# Substitutions in a minibinder against a DUF1016 N-terminal domain-containing protein

The target was a DUF1016 N-terminal domain-containing protein from Myceligenerans.

Target sequence: MTMTTTRPATVEPVGYTEFYETLRTRLREGRLRAARAANIELLLVYWRTGSELLERDGEFGWGTKAAERISEDVHRDFTAKGWTPDDILRMRQFAEAWPDSEAITRGPIGLLPWEHITVLLDQLDTREGRDRYAAKAIKHGWSPTTLAHAIEHEPRRRLTECLVDRRVVGGHGFEVPSA

Starting binder sequence: SKIKYESAKMDLKNAYNSNLLKLSRAKEGGVPKEERLEYYESKKKEMREEQEKHGLDKEFVDEKLSILKEEAE

All structures were modeled, and every effect on binding is a computed estimate that has not been tested in the laboratory.

## E71I

The E71I candidate was expected to be a weaker binder than the starting design, which served as the first baseline. In the binder's third helix, E71 formed a salt bridge with target R28. Isoleucine still lay against that arginine, but nonpolar contact apparently could not replace the charge pairing.

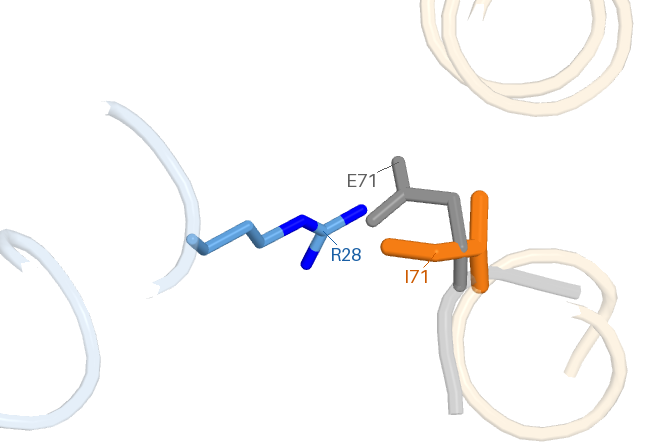
E71I beside target R28, with the old side chain in gray, the new one in orange and target residues in blue. These views use one predicted model apiece and draw its polar contacts as dashes; only those that persist from model to model count as bonds in the text.

## N17L

N17L was predicted to be very harmful. The asparagine, in the binder's first helix, rested against target A35 and A38. With leucine, the complex could not be modeled reliably, so no new contacts could be assigned and the cause remained uncertain.

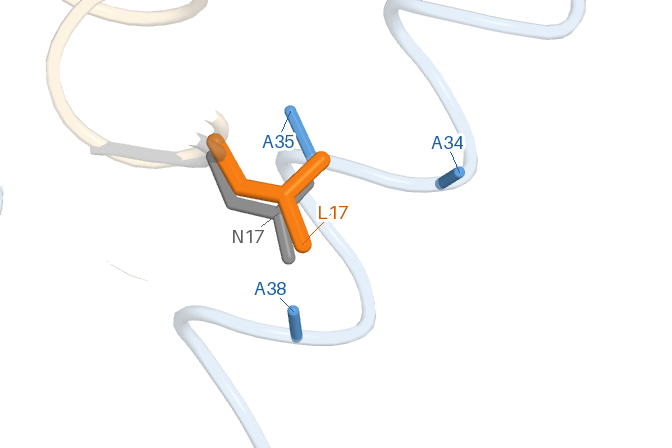
N17L with target A34, A35 and A38.

## H54Y

H54Y was predicted to be harmless but no improvement, and it was not kept. Either ring at this second-helix position lay against target T79. Binder S7, A8 and D11 gained hydrogen bonds to T79, while K4 lost one to T79 and R25 lost one to the target L111 backbone. These shifts may have offset one another.

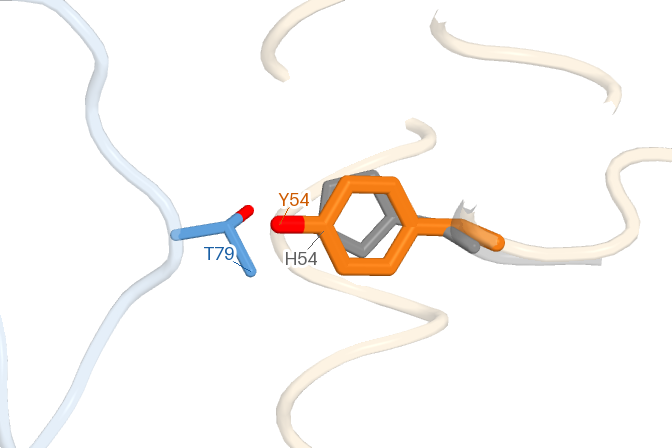
H54Y with target T79.

## I3R

Predicted binding was essentially unchanged by I3R, and the baseline stood. Near the start of the first helix, I3 only grazed target D77. Arginine could in principle pair with that aspartate, but it made no lasting contact with the target. Binder R25 also lost contact with target I138.

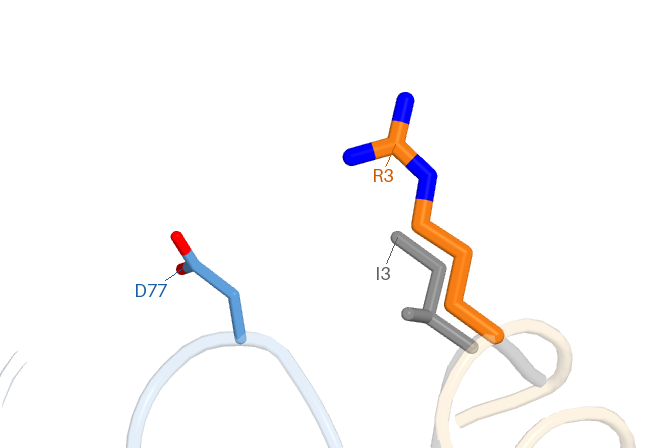
I3R with target D77.

## E50D

With E50D, the candidate was expected to be a stronger binder, and it became the baseline. In the second helix, E50 both lay against target K81 and formed a salt bridge with it. Aspartate kept only the salt bridge. The shorter, less flexible side chain may have held the charge pair at a lower entropic cost.

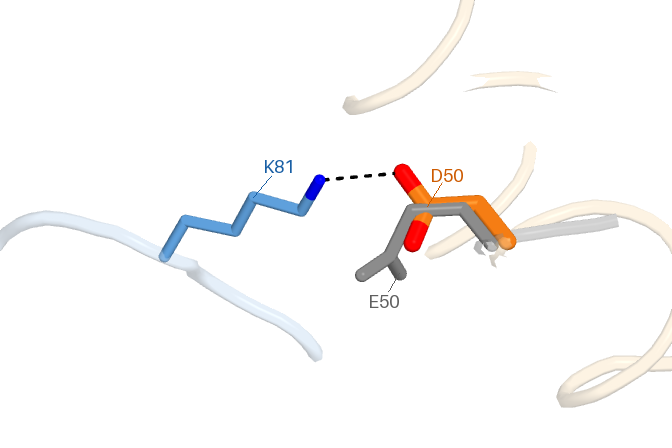
E50D with target K81.

## K22Y

K22Y was predicted to be helpful and was carried forward alongside E50D. The first-helix lysine had touched target P113 and H116 and formed a salt bridge with E115. Tyrosine instead settled against target W142 and S143. Binder D11 gained a hydrogen bond to the target K81 backbone, while S7 lost one to the T79 backbone. The lysine's salt bridge was evidently dispensable, and a long, positively charged side chain may have suited this site poorly.

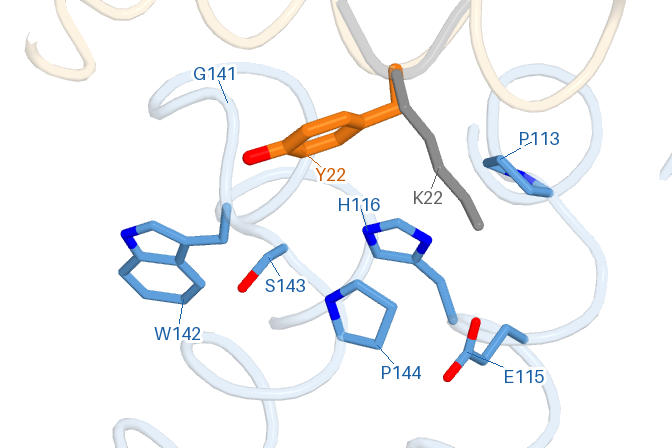
K22Y with target P113, E115, H116, G141, W142, S143 and P144.

## L21Q

A much weaker binder was expected from L21Q, which was discarded. In the first helix, L21 lay against target R36 and N39. Glutamine retained both contacts and added a hydrogen bond to the target L111 backbone. That bond probably did not repay the cost of drawing a polar amide out of water into a site suited to leucine.

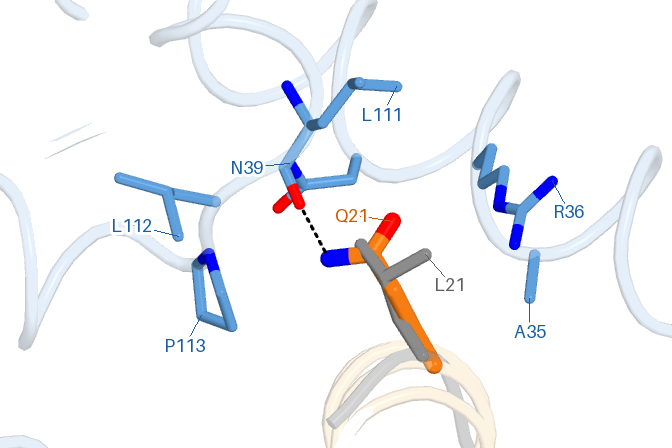
L21Q with target A35, R36, N39, L111, L112 and P113.

## S18N

S18N was predicted to be harmful and was not adopted. Both serine and asparagine at this first-helix position touched target P113, but neighboring binder N17 lost contact with target A38. The larger side chain may have nudged the helix out of its close fit.

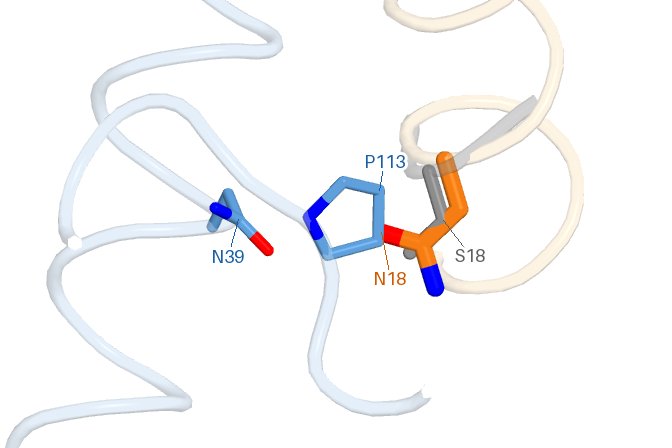
S18N with target N39 and P113.

## E70A

The E70A substitution was predicted to be harmless, and with no gain the baseline stayed in place. In the baseline, third-helix E70 only brushed target R24 and R31, and alanine made no stable contact. The salt bridge between E70 and R31 seen in the starting model therefore appeared to contribute little.

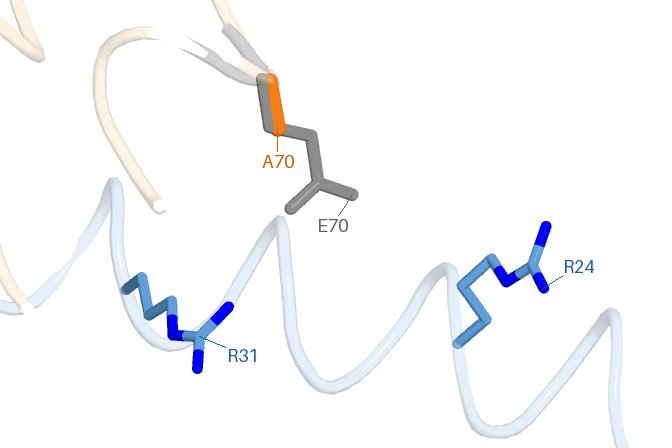
E70A with target R24 and R31.

## S7D

The candidate carrying S7D was expected to be a far weaker binder and was dropped. Like serine, aspartate in the first helix lay against target F78 and T79, and it added a hydrogen bond to the T79 backbone. Binder L21, Y22 and K43 also gained interactions, with target P113, G141 and E115 respectively. These contacts did not explain the result, although a carboxylate may have been costly to shield from water beside F78.

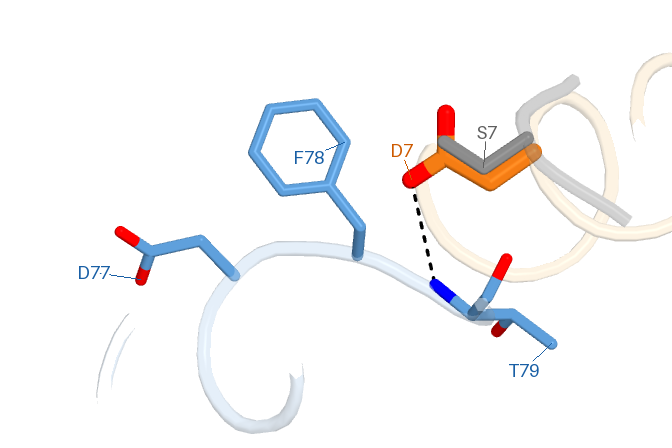
S7D with target D77, F78 and T79.

## G29Y

G29Y was predicted to be harmful, so glycine was retained. At the end of the first helix, G29 made only faint contact with target K139, H140 and G141. Tyrosine pressed against K139 and H140, while binder L21 gained contact with target P113 and binder K43 paired with target E115. The cost may instead have arisen within the binder, since glycines at helix ends often adopt backbone angles unfavorable for other residues.

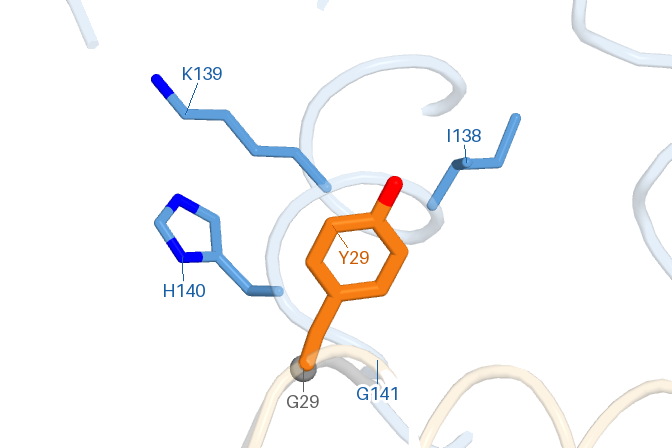
G29Y with target I138, K139, H140 and G141.

## Y22E

Y22E left predicted binding about where it was, and tyrosine was kept. Glutamate touched target H116 in place of W142 and S143, and binder N17 lost contact with target A38. Since glutamate did about as well as tyrosine, the earlier benefit of K22Y may have come more from removing lysine than from adding an aromatic ring.

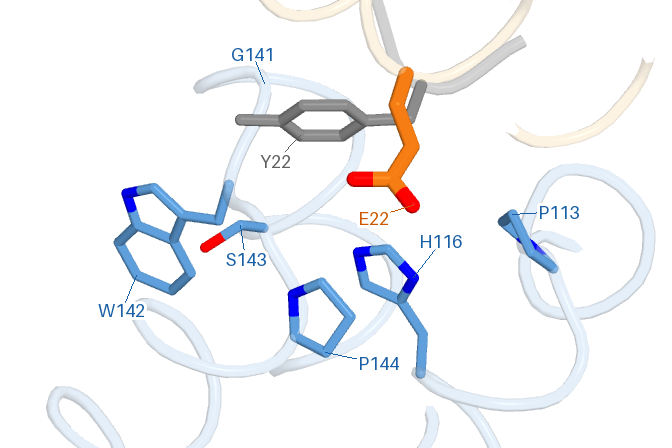
Y22E with target P113, H116, G141, W142, S143 and P144.

## S18F

S18F was predicted to be severely harmful and was rejected. Serine touched only target P113, whereas phenylalanine also reached N39 and L42. Binder S24 gained a hydrogen bond to target R28, but binder N14 lost contact with L42 and K4 lost a hydrogen bond to the target R76 backbone. Together with S18N, this suggested limited room at position 18, where the bulkier replacement carried the larger penalty.

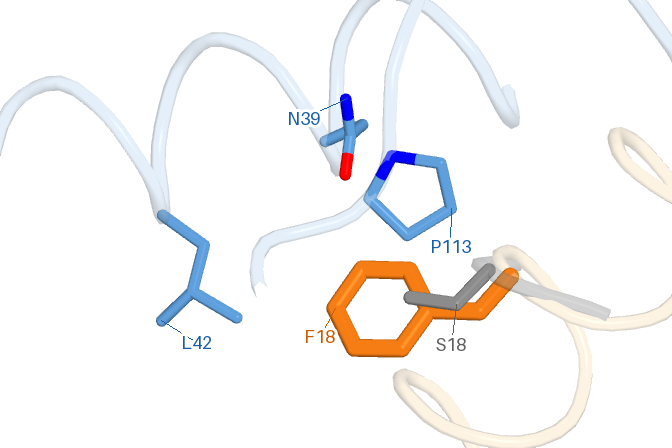
S18F with target N39, L42 and P113.

## R25Y

R25Y gave a candidate expected to be a stronger binder, and it replaced the baseline. In the preceding baseline, this first-helix arginine touched target I138. Tyrosine lay against both L111 and I138 and hydrogen-bonded to the L111 backbone. Binder Y22 gained a hydrogen bond to the target G141 backbone, while N17 lost contact with A38. A neutral ring with a hydroxyl group plausibly suited this patch of nonpolar side chains and exposed backbone better than a flexible, charged arginine.

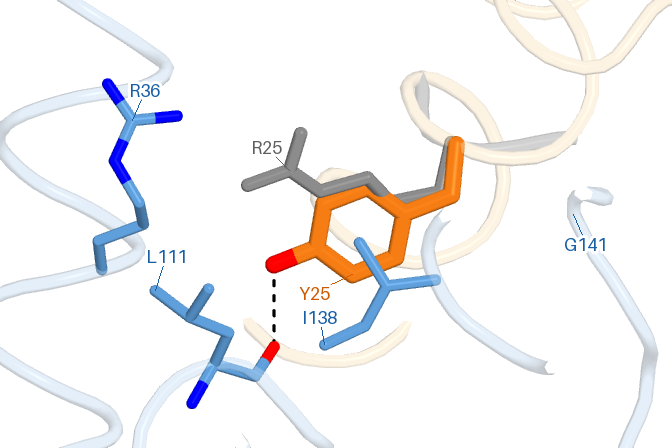
R25Y with target R36, L111, I138 and G141.

## A8Q

The prediction for A8Q was a weaker binder, and alanine was retained. In the first helix, A8 lay against target T79. Glutamine kept that contact and added a hydrogen bond to the T79 backbone. However, binder K4 lost hydrogen bonds to target H75 and T79, and Y22 lost its bond to G141. The longer side chain may have shifted the helix enough to disturb these interactions.

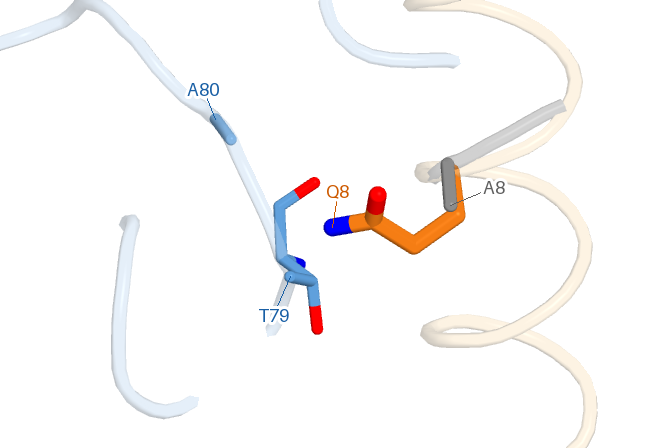
A8Q with target T79 and A80.

## Final design and interface preferences

The best design combined E50D, K22Y and R25Y. It was expected to be a much stronger binder than the starting design, and its interface was modeled with confidence.

Final binder sequence: SKIKYESAKMDLKNAYNSNLLYLSYAKEGGVPKEERLEYYESKKKEMREDQEKHGLDKEFVDEKLSILKEEAE

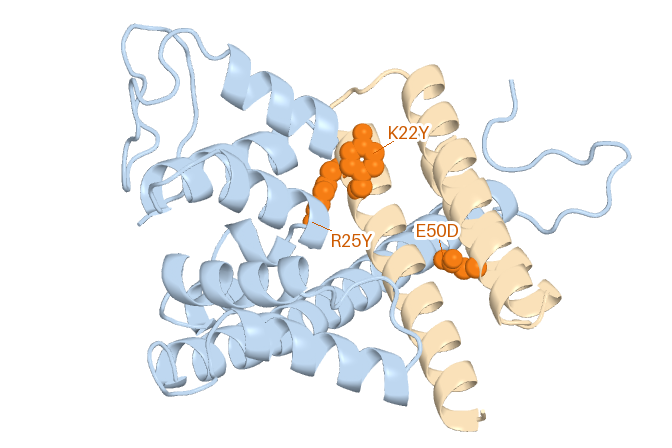
The final complex, with the target in pale blue, the binder in pale orange and side chains that differ from the start as orange spheres.

The binder's first helix carried most of the modeled interface. The predictions favored small side chains at binder positions 7 and 8, against target F78 and T79, and at position 18, against P113. They also favored keeping N17 beside target A35, a nonpolar leucine at position 21 against A35, R36 and N39, and tyrosine at position 25 against L111 and I138. At position 22, tyrosine and glutamate both appeared preferable to lysine. Binder K4, N14, L20 and S24 also contacted the target but were never varied.

On the other two helices, the predictions favored acidic residues facing the target's basic ones, with D50 opposite K81 and E71 opposite R28. Binder positions 3, 54 and 70 tolerated the single substitution tried at each.

The changes to avoid were added bulk at positions 8 and 18, a carboxylate at 7, leucine at 17, a polar amide at 21, a large ring in place of G29 and loss of the charge at 71. Extra contacts or hydrogen bonds often accompanied weaker predicted binding, so the predictions favored side chains whose size and polarity matched their site over those that simply touched more of the target.